The target was the ubiquitin-like modifier HUB1 from leotiomyceta: MILVTVNDRLGSKATVPCLPSDTVGDLKVLVAAQIGRAPREIMLKRQGERPFKDFITLGDYSITNGVQLDLEIGTGD

The starting binder was a 123-residue nanobody: QVQLQESGGGLVQPGGSLRLSCAASGFTVNDYIMGWVRQAPGEGREWVSAISRGEDDTYYADSVKGRFTIARDNVKNTLYLLMDSLKSDDTAVYYCARAVVGPSESEGLKEYWGQGTQVTVSS

Backbone model:
């Protein structure tokens, strides 16, 4: 288990327990459940980088315990 | 084939409790991220709770935290949502959901839901 922090553009943070074997899409579901959104509304990325692809695991992106990611809520809302 | 059947909804007074059940077939619930999604009239769907693969972690939206409890029974292959201290704002159709990420970028994240069960919180 690792703890990943997601930060929105307003400075709000959520800490989400997850597994390195989870995909980014899996993490979006867990984040969505914690903030009361739909997973398709969520975009996750490192600062200054392109958004993560849903099907790649957190481990394959080298997302480790204590990493902070940018959370963006989708433009369709 | 994958099927999800929600039950346990009903009419309840504010402060009341309900237990929702989701009988799953065609897959093992413990192998997937499962959750509960609700939709109030005229609103979008929102995930209110999730449970990770295995039984290690549960997740709750702030609006339901401390009042709702998600649970999984691997013997019965069934997902539950225990709802306490219900409020009128909790009125919605509740869906049991399975999230699956496809093996390619074009397939992406797919959500599969049952038919839903109505929860109404009213005096």
């Amino acid at each position: 288990m690792i703890l990943v922090t997601v930060n929105d553009r307003l400075g709000s943070k959520a800490t989400v327990p997850c597994l390195p074997s989870d995909t980014v899409g899996d993490l979006k579901v867990l984040v969505a459940a914690q903030i009361g959104r739909a997973p398709r509304e969520i975009m996750l990325k490192r600062q200054g980088e392109r958004p993560f692809k849903d099907f790649i695991t957190l481990g394959d992106y080298s997302i480790t315990n204590g990493v902070q990611l940018d959370l963006e809520i989708g433009t369709g809302d | 084939q994958v099927q999800l059947q929600e039950s346990g909804g009903g009419l309840v007074q504010p402060g009341g409790s309900l237990r929702l059940s989701c009988a799953a077939s065609g897959f093992t619930v413990n192998d997937y991220i499962m959750g509960w999604v609700r939709q109030a009239p005229g609103e979008g769907r929102e995930w209110v709770s999730a449970i990770s693969r295995g039984e290690d972690d549960t997740y709750y939206a702030d609006s339901v935290k401390g009042r709702f409890t998600i649970a999984r029974d691997n013997v019965k292959n069934t997902l539950y949502l225990l709802m306490d201290s219900l409020k009128s704002d909790d009125t919605a159709v509740y869906y049991c959901a399975r999230a699956v990420v496809g093996p390619s970028e074009s397939e992406g994240l797919k959500e599969y839901w049952g038919q839903g069960t109505q929860v109404t919180v009213s005096s």

The site centred on a target helix bearing Asp26, Val29, Leu30 and Ala33, flanked by Pro17, Asp22, Pro39 and a loop running from Lys53 to Phe55. The nanobody covered it with framework residues and all three complementarity-determining regions (CDRs). Numbering is sequential along each chain and follows no antibody scheme.

All structures and effects on binding were computed, so they are plausible estimates rather than measurements. Each mutant was compared with its parent, the best design up to that point.

## Mutant 1: position 50

The predicted result of p.Ala50Val was much poorer binding. In the parent, this CDR2 alanine just grazed target Leu30 and Ala33; with valine, the binder could not be placed reliably. A branched side chain may have been too bulky beside the helix, and alanine was kept.

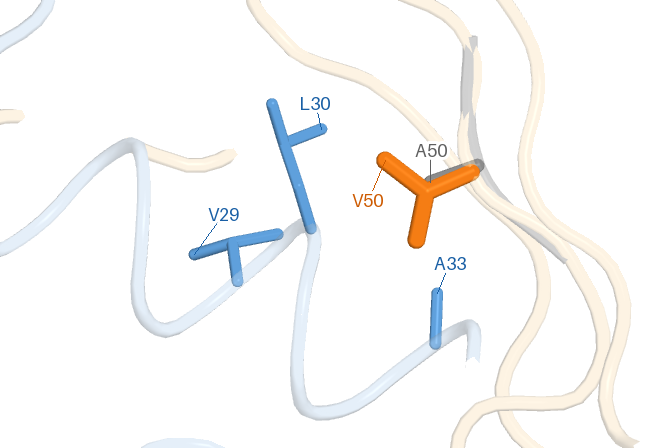
The p.Ala50Val mutant laid onto the parent's pose, with the old side chain gray, the new one orange, and target Val29, Leu30 and Ala33 blue. Only one of the repeated predictions is pictured each time, with dashes for its possible hydrogen bonds; the text counts only contacts that most of the models share.

## Mutant 2: positions 53 and 57

Under p.Arg53Asn and p.Asp57Tyr, modelled binding was far worse. In CDR2, Arg53 had formed salt bridges with target Asp22 and Asp26, while Asp57 had brushed target Met1 and Pro17. No dependable complex emerged, and the parent stood. Losing the salt bridges may have mattered in this background, but neither mutation was tested alone here.

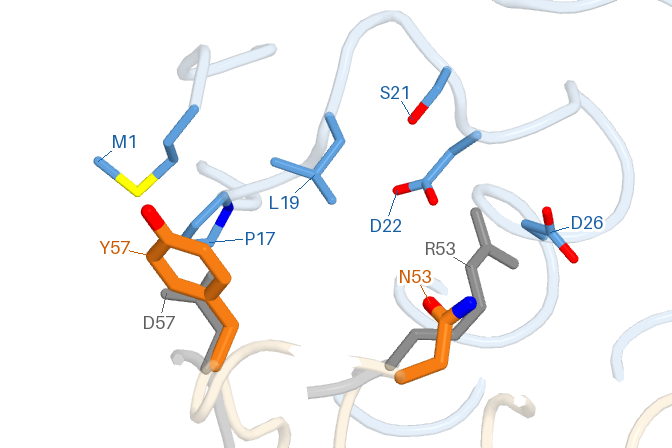
Mutations p.Arg53Asn and p.Asp57Tyr overlaid on the parent's pose, near target Met1, Pro17, Asp22 and Asp26.

## Mutant 3: positions 33 and 59

For this binder, p.Ile33Val with p.Tyr59Asn was predicted to hinder binding severely. Ile33 in CDR1 had rested against target Asp26, Val29 and Leu30. Tyr59 in CDR2 had covered target Val16, Pro17 and Leu30 and hydrogen-bonded to the Pro17 backbone. Both replacements were smaller and probably buried less surface. The mutant had no convincing placement and was dropped.

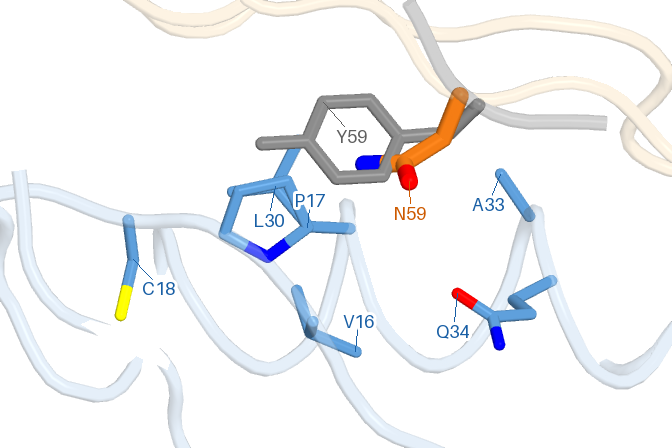
Mutation p.Tyr59Asn beside target Val16, Pro17 and Leu30.

## Mutant 4: positions 102 and 103

With p.Gly102Asn and p.Pro103Asn, the computed grip on the target was looser. Both CDR3 residues had only skimmed target Phe55, so contacts hardly explained the mutant's uncertain placement. Glycine and proline have unusual backbone preferences and may have shaped the loop. Both were retained.

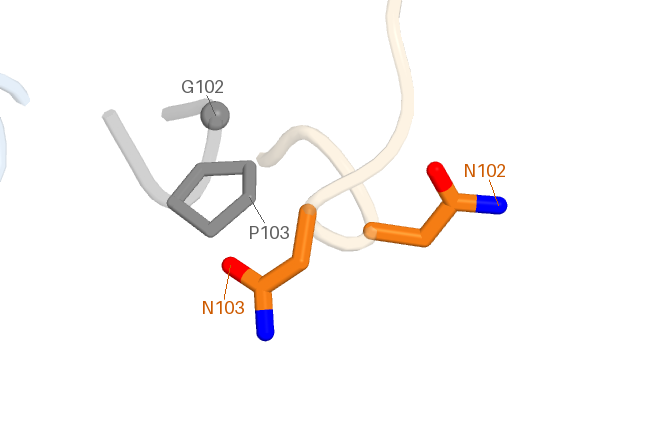
Mutations p.Gly102Asn and p.Pro103Asn overlaid on the parent's pose, with no target residue close enough to draw.

## Mutant 5: positions 99 and 111

Applied together, p.Ala99Phe and p.Glu111Val were predicted to be highly detrimental. In CDR3, Ala99 had sat against target Val29, and Glu111 against target Pro39. A phenyl ring may not have fitted where a methyl group had, although the pairing left the cause open. The binding mode became uncertain, and the parent stayed.

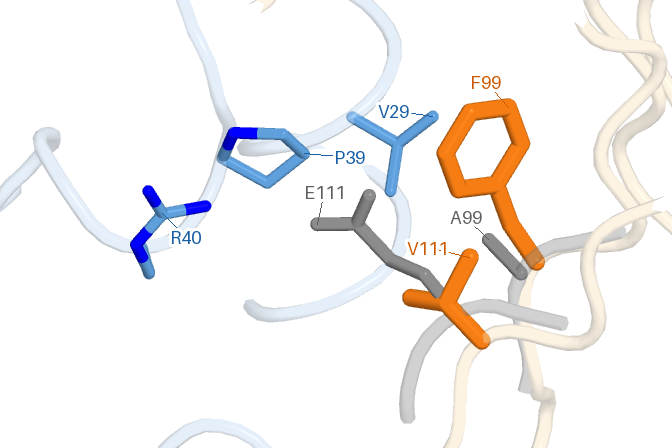
Mutations p.Ala99Phe and p.Glu111Val overlaid on the parent's pose, near target Val29, Pro39 and Arg40.

## Mutant 6: position 104

The verdict on p.Ser104Asn was essentially unchanged predicted binding. Serine and asparagine alike made only glancing contact with target Phe55, suggesting that this CDR3 side chain contributed little. The mutation was not carried forward.

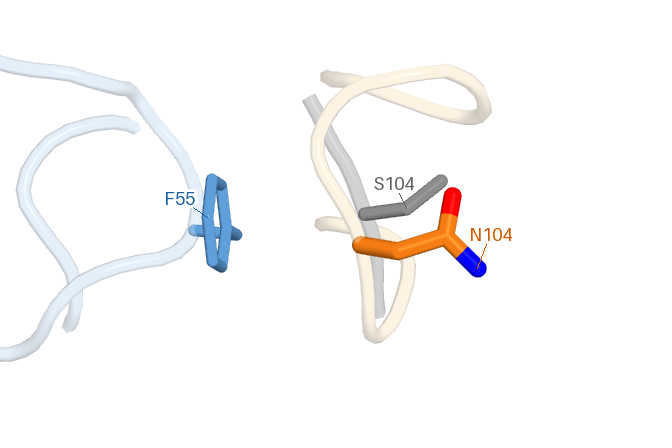
Mutation p.Ser104Asn beside target Phe55.

## Mutant 7: positions 99 and 102

Under p.Ala99Glu and p.Gly102Met, predicted binding was far worse. Binder Ala99 had met target Val29, and binder Gly102 had lain at the edge of target Phe55. A carboxylate against valine could be costly, as could the loss of glycine's flexibility. No reliable structure distinguished these explanations, and both mutations were discarded.

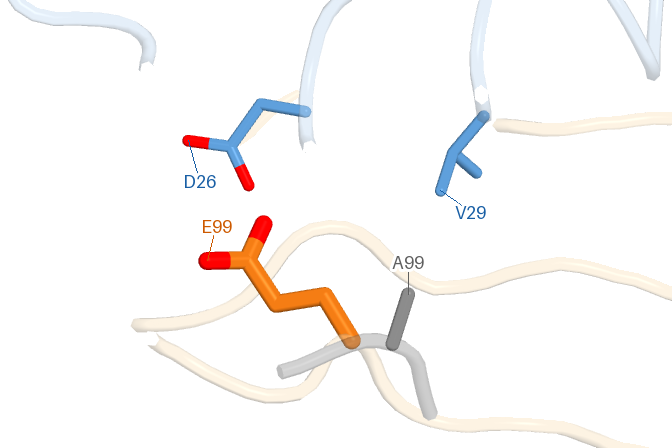
Mutation p.Ala99Glu overlaid on the parent's pose, near target Asp26 and Val29.

## Mutant 8: position 52

For this binder, p.Ser52Arg was predicted to help binding. The CDR2 serine had made no lasting contact, whereas arginine lay against target Leu19 and formed a salt bridge with target Asp22. Its long chain and charged tip apparently suited a hydrophobic residue beside an acidic one. Elsewhere, binder Glu46 gained contact with target Gly36, and binder Leu109 gained a backbone hydrogen bond to target Asp54. This mutant became the parent.

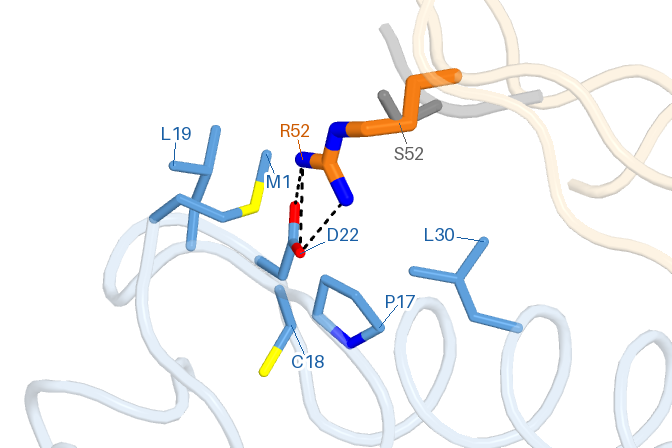
Mutation p.Ser52Arg among target Met1, Pro17, Leu19 and Asp22.

## Mutant 9: position 111

The p.Glu111Lys mutant's modelled grip was much looser than the parent's. Glutamate had leaned on target Pro39, but lysine gave no trustworthy complex and was rejected. Repulsion from the neighbouring target Arg40 was one possible cause.

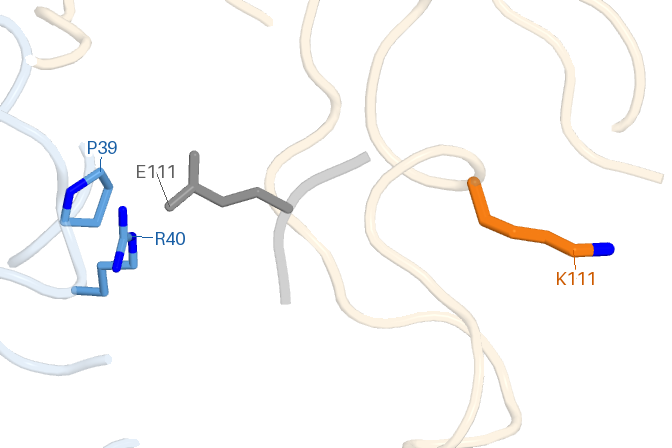
Mutation p.Glu111Lys overlaid on the parent's pose, near target Pro39 and Arg40.

## Mutant 10: positions 104 and 105

Applied together, p.Ser104Asp and p.Glu105Asp were predicted to be about neutral. Binder residue 104 still scarcely reached target Phe55. At 105, aspartate preserved glutamate's contacts with target Lys53 and Phe55, including the Lys53 salt bridge, so a shorter acid seemed sufficient. The parent was unchanged.

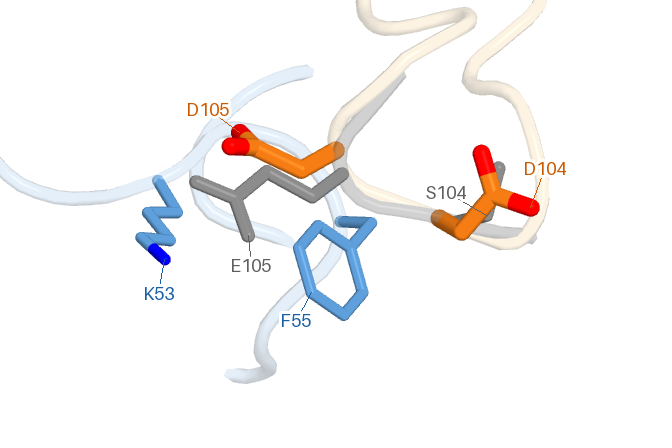
Mutations p.Ser104Asp and p.Glu105Asp beside target Lys53 and Phe55.

## Mutant 11: positions 99 and 101

The predicted result of p.Ala99Gln with p.Val101Asp was much poorer binding. Binder Ala99 had contacted target Val29, while binder Val101 had nestled among target Gly25, Asp54 and Phe55. Polar replacements probably suited this packing badly, and the new aspartate may have repelled target Asp54. The mutant could not be positioned with confidence and was set aside.

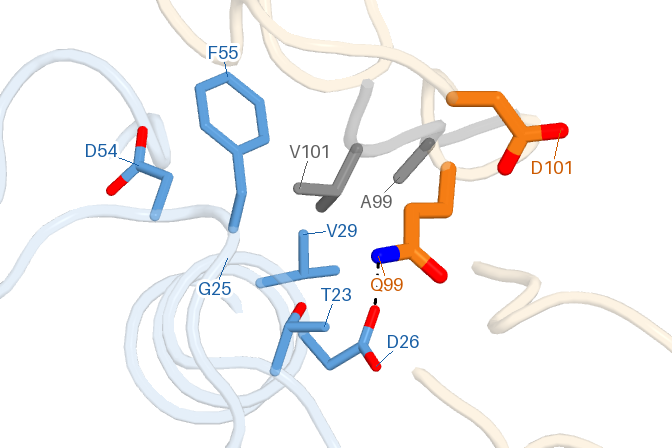
Mutations p.Ala99Gln and p.Val101Asp among target Gly25, Val29, Asp54 and Phe55.

## Mutant 12: position 59

Under p.Tyr59Phe, computed binding was worse. The ring still covered target Pro17 and Leu30, but contact with target Val16 and the hydrogen bond to the Pro17 backbone were lost. Binder Arg52 gained a bond to that backbone, apparently without compensating. The hydroxyl therefore seemed useful, and tyrosine stayed.

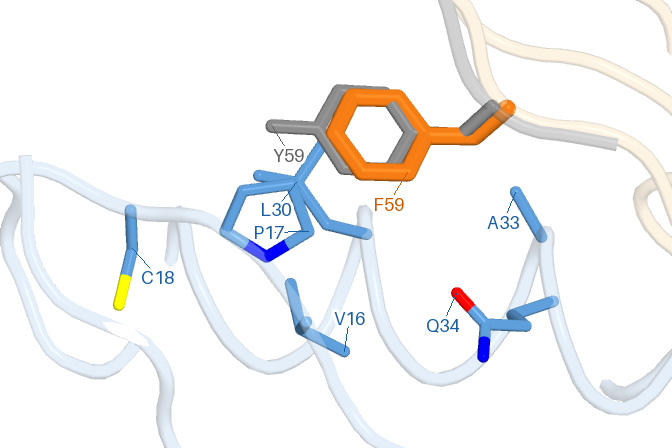
Mutation p.Tyr59Phe beside target Val16, Pro17 and Leu30.

## Mutant 13: positions 53 and 111

For this binder, p.Arg53Asn with p.Glu111Ile was predicted to help binding. Asn53 gave up arginine's remaining salt bridge, to target Asp26, and made no steady contact. Ile111 only brushed target Val29 and Pro39, whereas glutamate had rested against Pro39.

These local losses did not explain the gain. However, binder Val101 now reached target Thr23, and binder Leu109 reached target Gly25, so CDR3 may have settled more closely. Neither mutation could be credited alone, and both passed into the new parent.

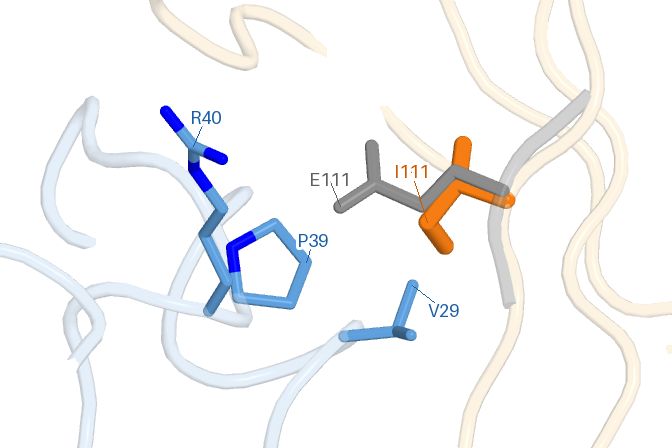
Mutation p.Glu111Ile near target Val29, Pro39 and Arg40.

## Mutant 14: position 105

The p.Glu105Asp mutant's predicted grip was about as tight as before. Aspartate again kept the salt bridge to target Lys53 and the packing against target Lys53 and Phe55, supporting the inference that the acid's length mattered little. The parent retained glutamate.

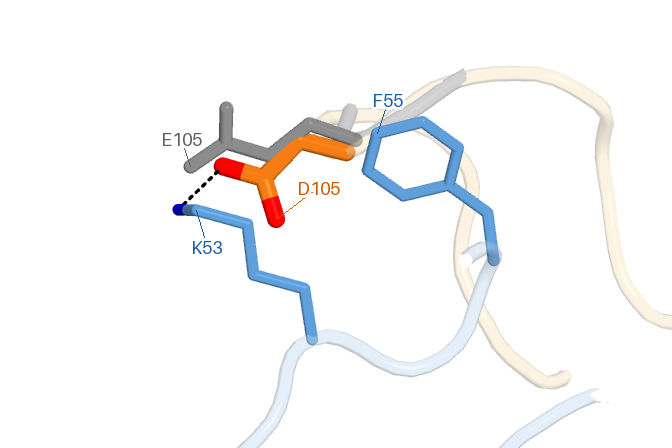
Mutation p.Glu105Asp beside target Lys53 and Phe55.

## Mutant 15: position 57

Applied to this binder, p.Asp57Tyr was predicted to be beneficial. Aspartate had contacted only target Met1, while tyrosine spanned target Met1 and Pro17, and binder Arg52 also gained contact with Met1. An aromatic ring plausibly suited this nonpolar patch better than a carboxylate.

This mutant became the parent. It contained both mutations that had fared so badly in mutant 2, now alongside binder Arg52 and Ile111, which suggested that their effect depended on the surrounding sequence.

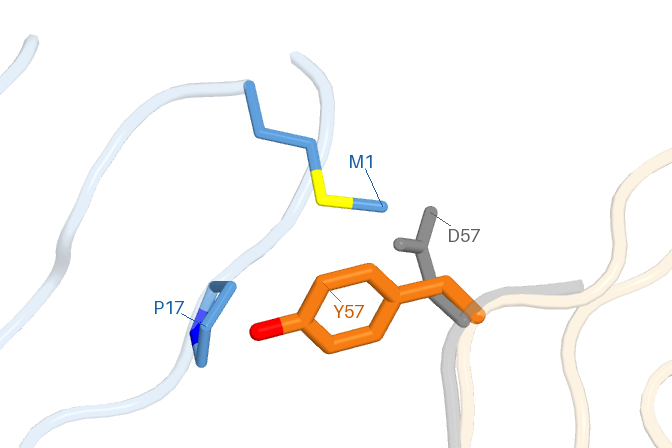
Mutation p.Asp57Tyr beside target Met1 and Pro17.

## Mutant 16: positions 104 and 105

The verdict on p.Ser104Met with p.Glu105Met was much poorer predicted binding. Binder Ser104 had merely grazed target Phe55, but binder Glu105 had lain against it and paired with target Lys53. Methionine could not supply that salt bridge, a likely but unproven cause. No credible complex resulted, and the pair was dropped.

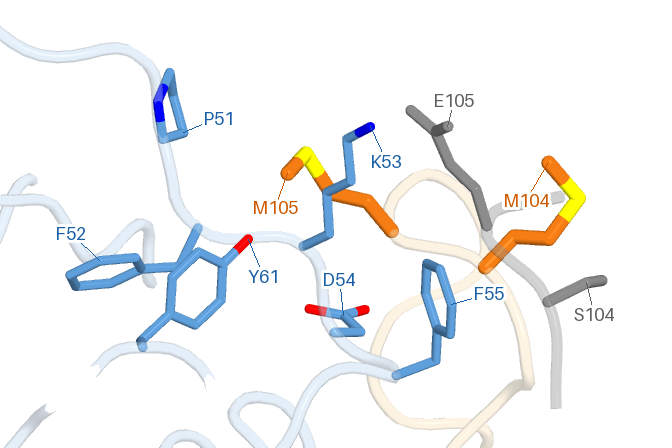
Mutations p.Ser104Met and p.Glu105Met overlaid on the parent's pose, near target Lys53, Asp54 and Phe55.

## Mutant 17: position 109

Under p.Leu109Thr, modelled binding was worse. This CDR3 leucine had fitted against target Gly25, Val29 and Pro39 and made a backbone hydrogen bond to target Asp54. Threonine still hydrogen-bonded to Asp54 but lost the packing, presumably because it was shorter and more polar. Leucine was kept.

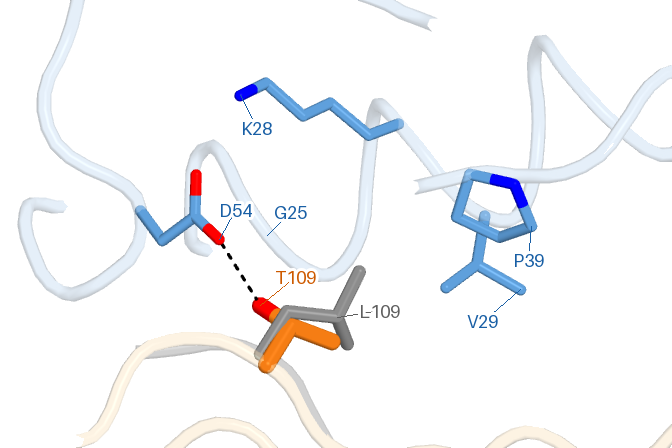
Mutation p.Leu109Thr among target Gly25, Val29, Pro39 and Asp54.

## Mutant 18: position 59

For this binder, p.Tyr59Met was predicted to hinder binding greatly. Methionine still touched target Leu30 but lost both the packing and the hydrogen bond at target Pro17. Binder Arg52 also lost contact with target Met1, although binder Leu109 gained packing against target Asp54. A flexible hydrophobic chain seemed no substitute for tyrosine, which remained.

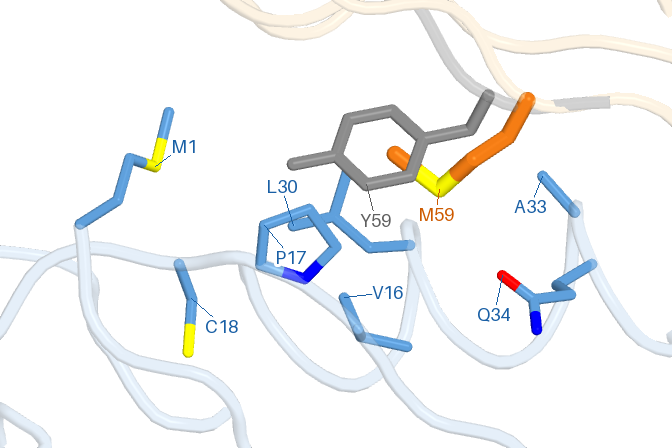
Mutation p.Tyr59Met near target Met1, Pro17 and Leu30.

## Mutant 19: position 59

The p.Tyr59His mutant's computed grip was far looser than the parent's. Histidine kept only the contact with target Leu30, and binder Arg52 again parted from target Met1. Though aromatic and able to form hydrogen bonds, histidine was probably too short to engage target Pro17. It was not adopted.

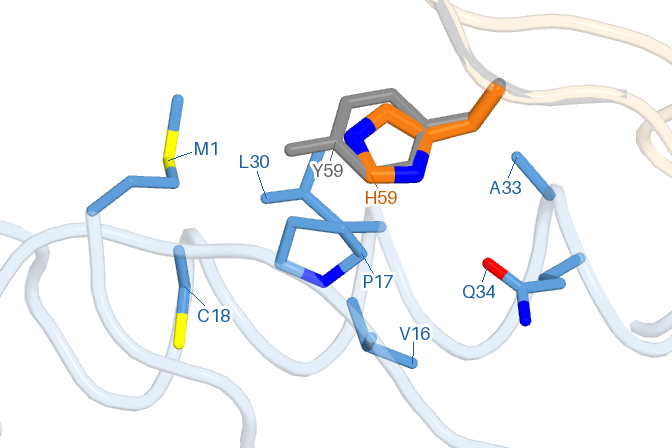
Mutation p.Tyr59His near target Met1, Pro17 and Leu30.

## The resulting design

The best design overall was mutant 15: QVQLQESGGGLVQPGGSLRLSCAASGFTVNDYIMGWVRQAPGEGREWVSAIRNGEDYTYYADSVKGRFTIARDNVKNTLYLLMDSLKSDDTAVYYCARAVVGPSESEGLKIYWGQGTQVTVSS

It carried p.Ser52Arg, p.Arg53Asn, p.Asp57Tyr and p.Glu111Ile. Its interface was confidently modelled, and its predicted binding was far better than that of the starting nanobody.

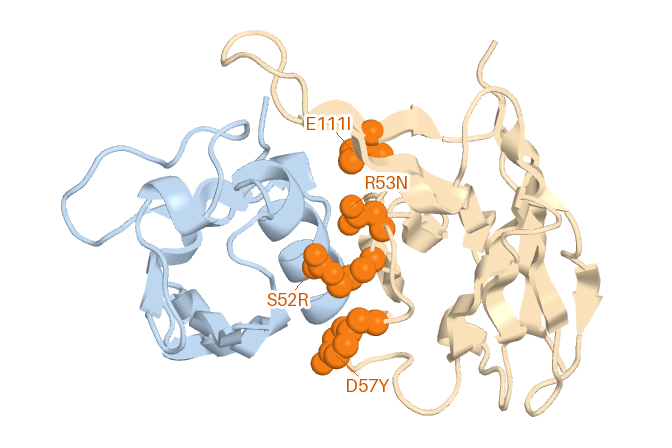
The whole final complex, with the target pale blue, the binder pale orange, and side chains that differ from the start as orange spheres.

## What the predictions favoured

In CDR2, the predictions favoured a long, positive side chain at 52, reaching target Leu19 and Asp22, and an aromatic ring at 57, covering target Met1 and Pro17. At 59 they preferred tyrosine, apparently for both its ring and its hydroxyl: phenylalanine fared worse, and methionine and histidine much worse.

In CDR3, they favoured hydrophobic packing by Leu109 and, judging from paired mutations, a small residue at 99 and a nonpolar one at 101. Either acid served at 105, opposite target Lys53. Binder Ile33 and Trp47 packed against the target helix in both the starting and final designs, and binder Trp47 and Ala61 made backbone hydrogen bonds to target Arg37 and Ala33, respectively. None of these three binder positions was tested alone.

The predictions argued against valine at binder position 50, lysine at 111 and a short polar residue at 109. They also disfavoured combinations that replaced the binder's Gly102 and Pro103 or removed its acid at 105. Overall, they favoured close nonpolar packing over the target helix, flanked by charges complementary to target Asp22 and Lys53.